Target, MAC-inhibitory protein from Otophysi: MKSLFSLLLILLTIHSVNTLKCYICSSKTTNDECNLNSEECQAPFDACMTTVAKLGAVKGIVKTCSNSKVCTGAASVASMDNNGNGVQISCCTSRLCNTSGAASIKAQRWLMLLPLILLSLLIRQHT

Starting binder, a nanobody (VHH): DVQLQASGGGSVQAGGSLRLSCVASQNISSMYIGGWYRQVPGSQRERVALIVGDFTLSAGSVEGRFTISRDNAKNSIYLQMNNLKPEDSAVYYCRAADSGSYWGQGTQVTVSS

In silico complex, binder last:
């Protein structure tokens, strides 16, 4: 009796977790506008994608369900210059994970320096 | 190795139109990211239009005169240029990306006043 109820509970949770949900917007100028709507992704979409594009004063943000292979490929070739012109694509695979409109591994230079700072502090302790 | 072939350049009077084409020399999957760039001698290469999936964006300097499009069945990206001005004269380059990044050879556009 209790094991059947536990199996039903597990099956129900598996169904809820198996559907990916993403923020969806077709073209907005701000990230907050891009986070107003969301949808459950239809097969075969298994990733959430955010695209940020800028050409001078003109900017657009798009969020959608995507295929993870397509998204990762596009993200690897997308580029932004130092003025923020170009395209940046971010991919993620958990529910509603595409909240950021400017997320970039390259934009977090401060976090990349953290291991070096910790290493230099450790060296100072031993000298 | 994948090559992009840009074509459709030429000489045209001000106010005229040209359509540039950029075709992959081998099959590439979708050309998910596409773009058109232009360069005048002595200047940096400038982005004039982008396409990412179904999303398109044109630079303010071309003010809706230029429209980028993609035809995945033909492995092609296009730039429709309308109401051309002498300042649009440049060498135009295309770029496409899906899992690699590819550049086309330039095509000259010359707009006479």
């Amino acid at each position: 009796m209790k094991s059947l109820f536990s199996l039903l509970l597990i099956l129900l949770t598996i169904h809820s977790v198996n559907t990916l949900k993403c923020y969806i917007c077709s073209s907005k100028t701000t990230n907050d506008e891009c986070n107003l709507n969301s949808e459950e992704c239809q097969a075969p979409f298994d990733a959430c994608m955010t695209t940020v594009a800028k050409l001078g004063a003109v900017k657009g943000i798009v969020k959608t369900c995507s295929n993870s292979k397509v998204c990762t490929g596009a993200a690897s070739v997308a580029s932004m210059d130092n003025n923020g012109n170009g395209v940046q694509i971010s991919c993620c695979t958990s529910r509603l994970c595409n909240t950021s409109g400017a997320a970039s591994i390259k934009a977090q230079r401060w976090l990349m320096l953290l291991p070096l700072i910790l290493l230099s502090l450790l060296i100072r302790q031993h000298t | 190795d994948v090559q992009l072939q840009a074509s459709g350049g030429g000489s045209v009077q001000a106010g005229g139109s040209l359509r540039l084409s950029c075709v992959a020399s081998q099959n590439i999957s979708s050309m998910y990211i596409g773009g058109w760039y232009r360069q005048v001698p002595g200047s940096q290469r400038e982005r004039v239009a982008l396409i990412v999936g179904d999303f398109t964006l044109s630079a303010g300097s071309v003010e809706g005169r230029f429209t980028i499009s993609r035809d995945n069945a033909k492995n092609s990206i296009y730039l429709q240029m309308n109401n051309l001005k002498p300042e649009d004269s440049a060498v135009y380059y295309c770029r496409a990306a899906d899992s690699g990044s590819y550049w086309g050879q330039g095509t000259q556009v010359t707009v006479s006043s």

The site is a largely nonpolar face of the target, built from strands (M49, T51, L55, V62, V87, I89), a helix (V70, A74, V77) and neighboring loops. The nanobody meets the strands mainly through CDR2, the helix through CDR3, and both through CDR1. Its framework residue R47 reaches the loop at target N85. Numbering is sequential along each chain and follows no antibody scheme.

All structures and binding effects here are computed, not measured. Each design is compared with the parent, the best design up to that point.

## Design 1: F55→L/G100→M

Binder F55 in CDR2 lies against target S27, G60 and V62, while G100 in CDR3 has no steady partner. F55→L/G100→M yields a binder predicted to grip the target far more firmly than the starting design, and it becomes the parent.

The leucine keeps target G60 and V62, and the methionine only grazes target V77. Elsewhere, binder Y32 gains a hydrogen bond to target T51, and binder R47 a salt bridge to target D81. A smaller side chain at 55 may let the binder settle better, but neither mutation can be credited alone.

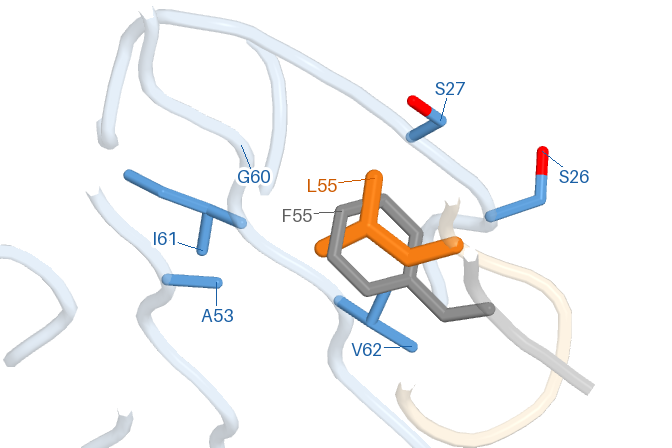
F55→L near target S27, G60 and V62, with the old side chain in gray, the new one in orange and target residues in blue. Each close-up shows one of several predicted models, with close polar atoms joined by dashes; a bond that most other predictions lack is treated as absent in the text.

## Design 2: Y32→L/L50→G

Binder Y32 touches target M49, A74 and I89 and hydrogen-bonds to T51. Binder L50 rests on target L55, G86 and V87. In the Y32→L/L50→G variant, predicted recognition is far poorer than in the parent.

No reliable binding mode emerges. Losing an aromatic ring, its hydroxyl and a whole leucine side chain plausibly leaves too little to cover the nonpolar strands.

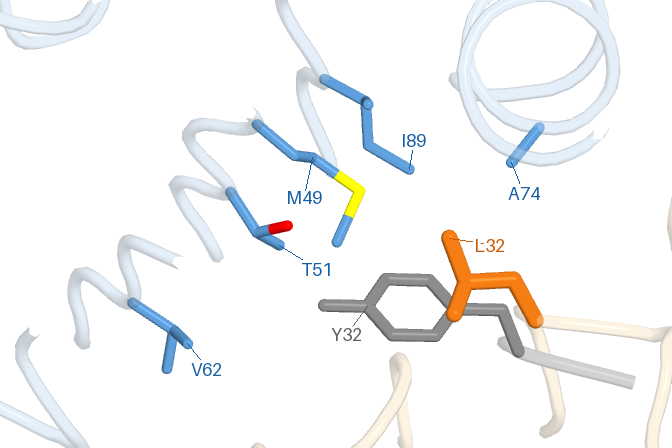
Y32→L with target M49, T51, A74 and I89.

## Design 3: L50→N/D98→K

Binder L50 covers target L55, G86 and V87, and D98 makes a backbone-to-backbone hydrogen bond with target A74. For the L50→N/D98→K variant, we'd expect binding to be much weaker than the parent's.

Again the binder cannot be placed with confidence. Asparagine is about leucine's size but polar, a likely mismatch for this patch, though the charge reversal at 98 may also contribute.

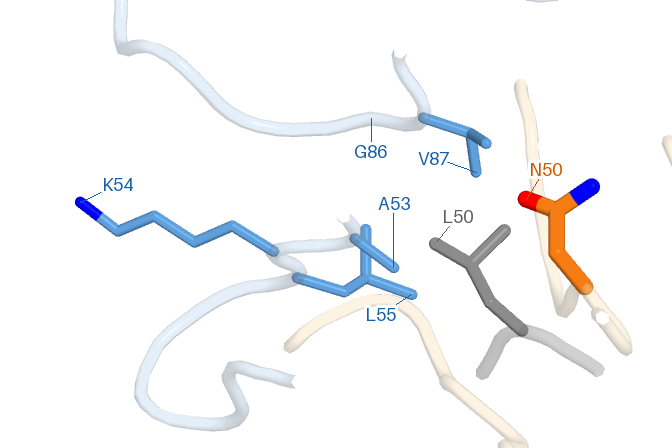
L50→N with target L55, G86 and V87.

## Design 4: I33→V/G53→R/D98→N

Binder I33 touches target A78 and I89, G53 has no stable contact, and D98 bonds to the backbone of target A74. Against the parent, the I33→V/G53→R/D98→N variant loses on predicted affinity.

The valine meets target V87 instead, the arginine skims target V62 and T64, and the asparagine brushes the helix without the backbone bond. Light contacts seem a poor trade for those given up.

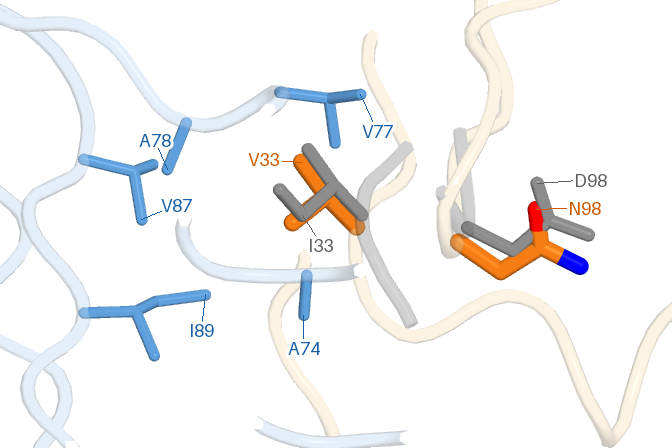
I33→V and D98→N with target A74, A78, V87 and I89.

## Design 5: Y32→I/A59→W

Binder Y32 spans target M49, T51, A74 and I89, while A59 touches target L55. It would seem that Y32→I/A59→W leaves predicted affinity much lower.

The isoleucine reaches only target A74, and the tryptophan finds no partner beyond target L55 despite its bulk. Binder R47 also loses its salt bridge. Reduced coverage at 32 is a likely cause, and crowding at 59 a possible one.

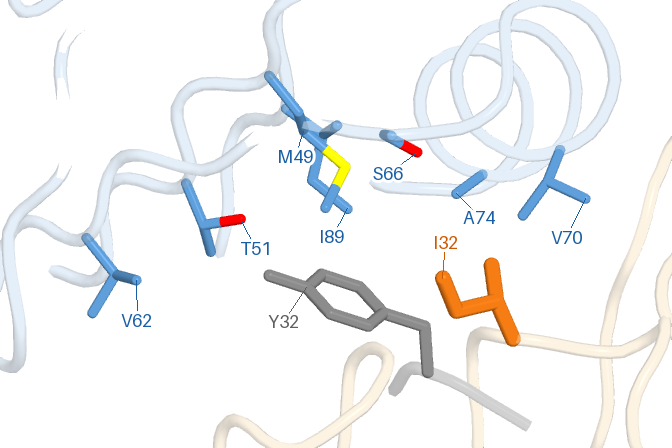
Y32→I with target M49, T51, A74 and I89.

## Design 6: M31→F/G53→R/A97→L

Binder M31 and G53 make no lasting contact, and A97 sits against target V77. Per the model, M31→F/G53→R/A97→L probably enhances recognition. This design becomes the parent.

The pose shifts. The leucine covers target V77 and A78, the arginine lies along target S26 and V62, and the phenylalanine remains unengaged. Binder Y32 keeps only target M49, while binder S101 gains target V77. Added nonpolar contact with the helix could explain the gain, though the three mutations are not separated.

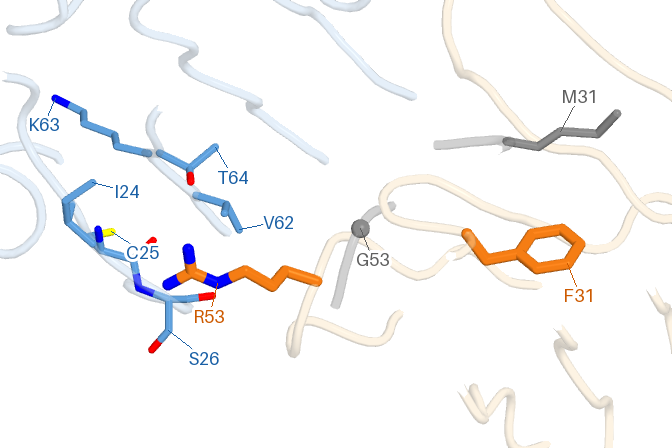
G53→R and M31→F with target S26, V62 and T64.

## Design 7: Y32→H/S99→Y

Binder Y32 now rests on target M49, and S99 skims the target helix at K69, V70, G73 and A74. Y32→H/S99→Y yields a binder expected to grip the target less firmly than the parent.

The histidine keeps target M49 and the new tyrosine presses on target V70, but binder L50 slips off target V87 and binder S101 off target V77. A large ring so near the helix may nudge the binder out of place.

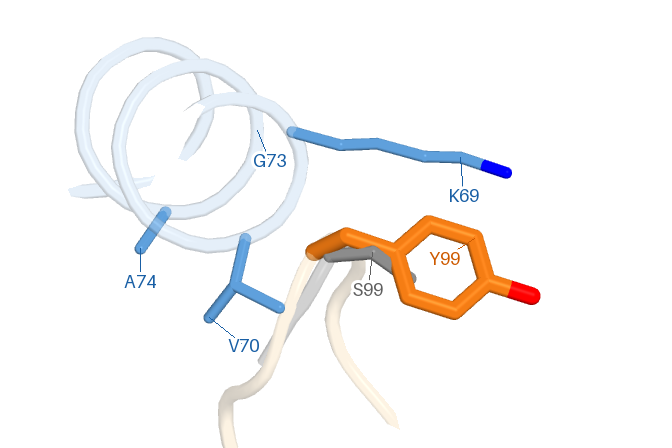
S99→Y with target K69, V70, G73 and A74.

## Design 8: Y32→R/L55→Y

Binder Y32 contacts target M49, and binder L55 contacts target G60 and V62. In the Y32→R/L55→Y variant, modelled recognition is much poorer than in the parent.

The arginine finds no steady partner. The tyrosine touches target S27, K59 and G60 and hydrogen-bonds to the K59 backbone, but leaves V62. The new bond apparently cannot make up for the nonpolar packing lost at both positions.

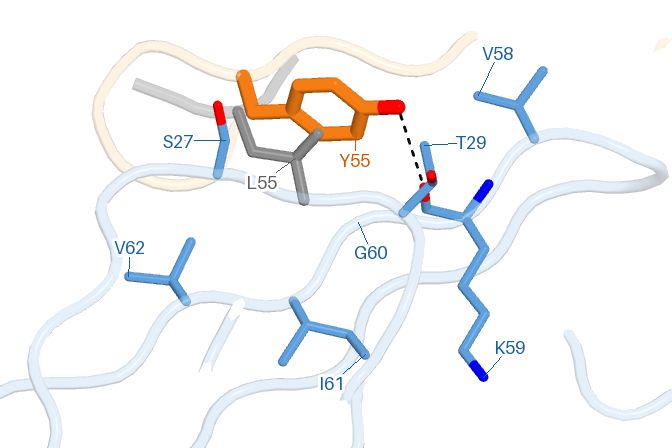
L55→Y with target S27, K59, G60 and V62.

## Design 9: Y32→T/L97→W

Binder Y32 leans on target M49, and L97 on target V77 and A78. For the Y32→T/L97→W variant, we'd expect far weaker binding than the parent's.

The threonine hardly reaches target M49. The tryptophan spreads over target A74, V77 and V87, while binder A59 parts from target L55. Either the lost tyrosine or excess bulk at 97 could be responsible.

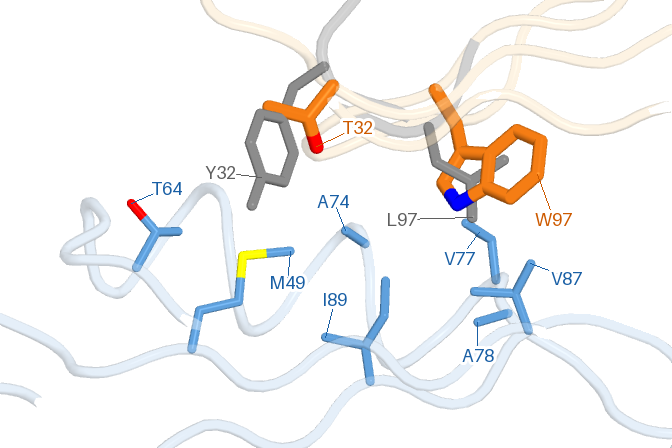
L97→W and Y32→T with target M49, A74, V77 and V87.

## Design 10: F31→T/M100→G

Binder F31 has no steady partner, and M100 only brushes target V77. Against the parent, the F31→T/M100→G variant wins on predicted affinity and takes its place.

The threonine packs against target S66 and hydrogen-bonds to it, and the restored glycine lies lightly along the helix. Binder S29 gains target V70 and binder I33 gains target T51, although binder L97 loses target V77. Shedding two large, little-used side chains may allow a closer fit.

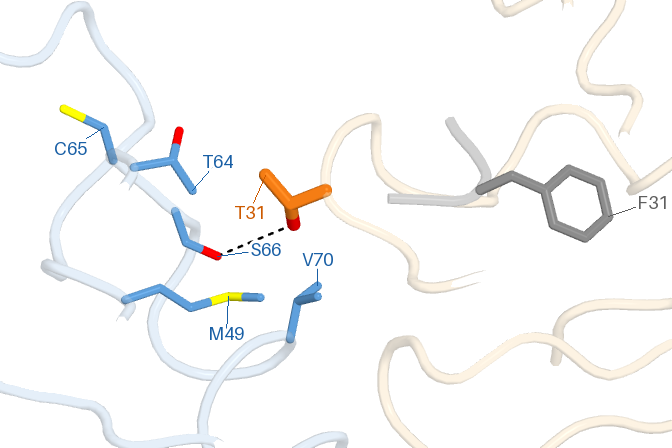
F31→T with target M49, S66 and V70, the old binder laid onto the new pose.

## Design 11: I33→V/D98→N

Binder I33 now sits on target T51 and I89, and D98 bonds to the backbone of target A74. It would seem that I33→V/D98→N leaves predicted affinity lower.

The backbone bond survives, but the valine again moves to target V87, and binder S29 and T31 lose their contacts. This pair also featured in design 4, so that loss need not reflect G53→R. Shortening residue 33 may unsettle CDR1, though the lost charge at 98 remains a suspect.

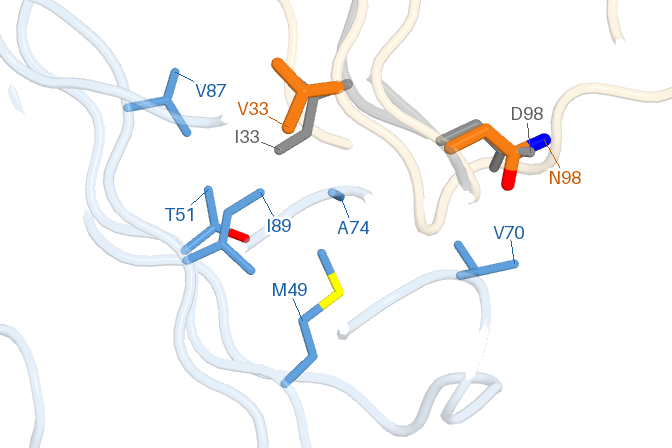
I33→V and D98→N with target T51, A74, V87 and I89.

## Design 12: L55→Q/S99→H

Binder L55 nestles against target S27, G60 and V62, while S99 grazes the helix. Per the model, L55→Q/S99→H probably impairs recognition severely.

The glutamine touches target S26 and V62, and the histidine target V70. Binder R47 loses both its salt bridge to target D81 and its bond to the target N85 backbone. A polar group at 55 and a ring at 99 may together displace the binder.

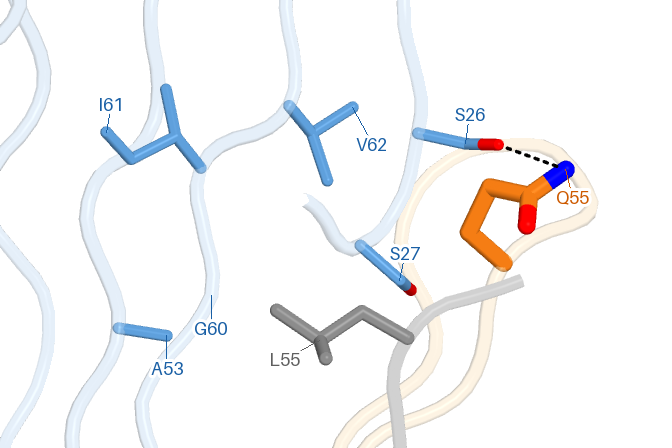
L55→Q with target S26, S27, G60 and V62.

## Design 13: G100→A/S101→W

Binder G100 lightly touches target G73, A74 and V77, and S101 rests on target V77. G100→A/S101→W yields a binder predicted to hold the target far less firmly than the parent.

Neither new residue keeps a steady contact, and several CDR1 contacts disappear. Since position 100 accepted methionine earlier, the tryptophan is the likelier cause, perhaps being too large to lie against the helix.

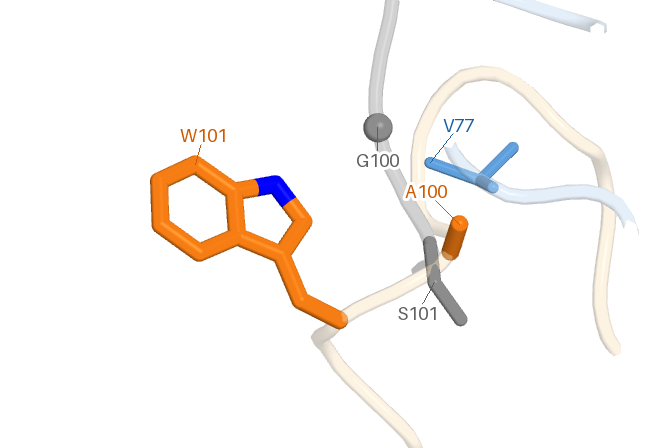
S101→W and G100→A with target V77, the old binder laid onto the new pose.

## Design 14: V52→R/L57→I

Binder V52 touches target T51 and V62, and L57 lies along target A53, K54, L55 and V58. In the V52→R/L57→I variant, computed recognition is far poorer than in the parent.

No dependable pose is found. Forcing a long, charged side chain into valine's place on the strands is probably costly, and isoleucine's different branching could add to that.

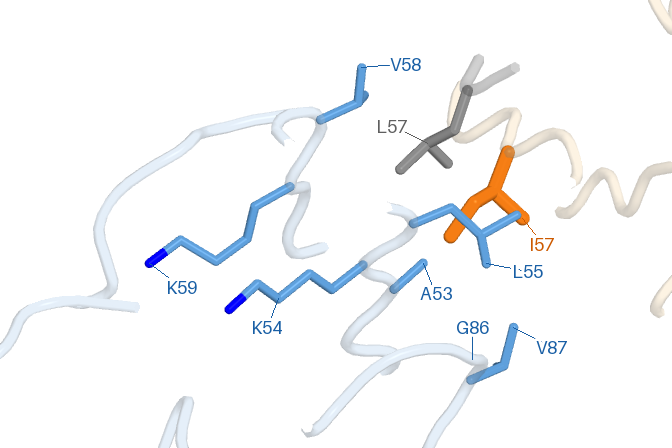
L57→I with target A53, K54, L55 and V58.

## Design 15: L50→R/S99→N

Binder L50 meets target L55 and G86, and S99 skirts the helix. For the L50→R/S99→N variant, we'd expect much weaker binding than the parent's.

The pose is again uncertain. Glycine, asparagine and arginine at 50 have now all coincided with this result, which suggests a need for a nonpolar side chain, although each came with a second mutation.

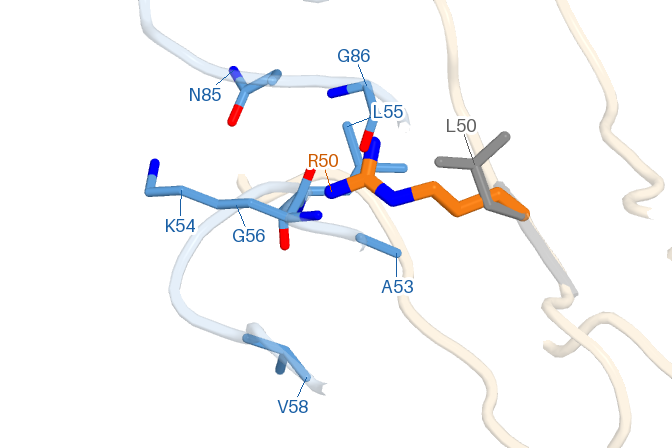
L50→R with target L55, N85 and G86, the variant laid onto the earlier design's pose.

## Design 16: T31→M/R53→G

Binder T31 hydrogen-bonds to target S66, while R53 lies on target V62 and hydrogen-bonds to T64. Against the parent, the T31→M/R53→G variant roughly ties on predicted affinity, and the parent is retained.

Neither restored residue holds a steady contact, but binder Y32 picks up target M49 and T64, perhaps compensating. This variant differs from the start only by F55→L and A97→L, so those two together appear sufficient for the predicted gain.

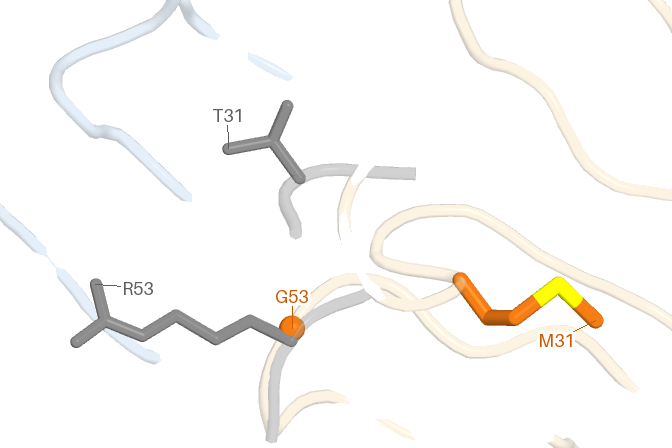
T31→M and R53→G, the old binder laid onto the new pose, with no target residue close enough to be drawn.

## Design 17: S99→L/G100→R

Binder S99 and G100 both skim the target helix, between K69 and V77. It would seem that S99→L/G100→R leaves predicted affinity far lower.

The leucine engages target K69 and V70 and the arginine just reaches target V77, but binder S29 and T31 let go. Added bulk in CDR3 may lever CDR1 away.

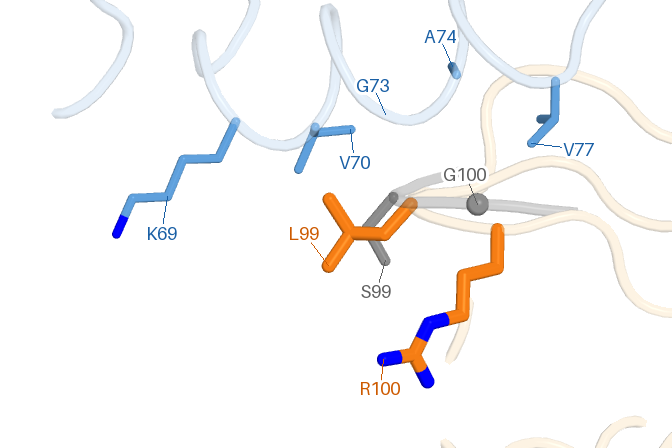
S99→L and G100→R with target K69, V70 and V77.

## Design 18: I33→L/L57→M

Binder I33 contacts target T51 and I89, and L57 contacts target A53, K54, L55 and V58. Per the model, I33→L/L57→M probably impairs recognition substantially.

The methionine keeps those partners and adds target K59. The leucine, like valine before it, moves to target V87, and binder T31 loses its hydrogen bond. Isoleucine's shape may matter, but the contacts do not fully explain so large a drop.

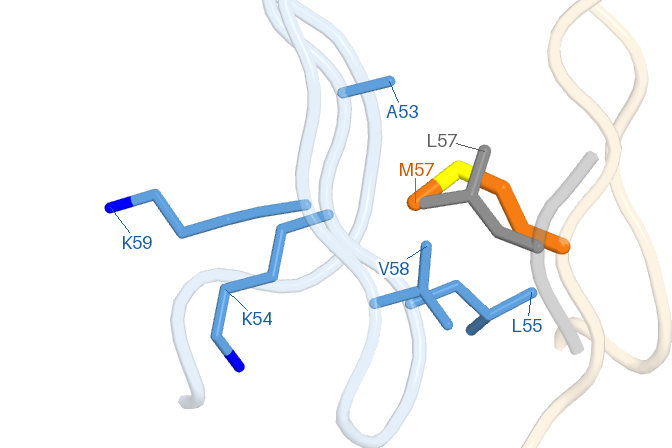
L57→M with target A53, K54, L55, V58 and K59.

## What the target wants

The best design overall is design 10: DVQLQASGGGSVQAGGSLRLSCVASQNISSTYIGGWYRQVPGSQRERVALIVRDLTLSAGSVEGRFTISRDNAKNSIYLQMNNLKPEDSAVYYCRALDSGSYWGQGTQVTVSS

It carries M31→T, G53→R, F55→L and A97→L, has a confidently modelled interface, and is predicted to bind far better than the start.

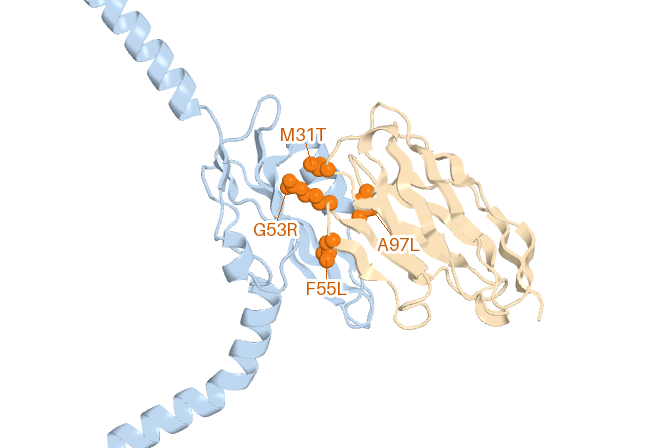
The final complex, with the target in pale blue, the binder in pale orange and side chains that differ from the start as orange spheres.

Because mutations came in groups, preferences at single positions are inferences. The predictions favor medium-sized aliphatic side chains on the target's strands: binder I33 on target T51 and I89, binder L50 and L57 around target L55, and binder V52 and L55 on target V62. Against the helix, they favor leucine at binder 97, the backbone bond from binder D98 to target A74, and small residues at binder 99 to 101.

Binder R47 supplies a polar anchor at target S79, D81 and N85, though it was never varied. The hydrogen bonds from binder T31 and R53 appear dispensable. Binder Y32 seems worth keeping, since every design replacing it fared worse, even though it has no steady contact in the final pose.

The predictions disfavor polar or charged residues at binder 50, 52 and 55, glycine at 50, even conservative swaps at 33, and bulky rings at 97, 99 and 101. Above all, they favor changes that preserve the fit of the whole binder, as a new local contact often comes with losses elsewhere.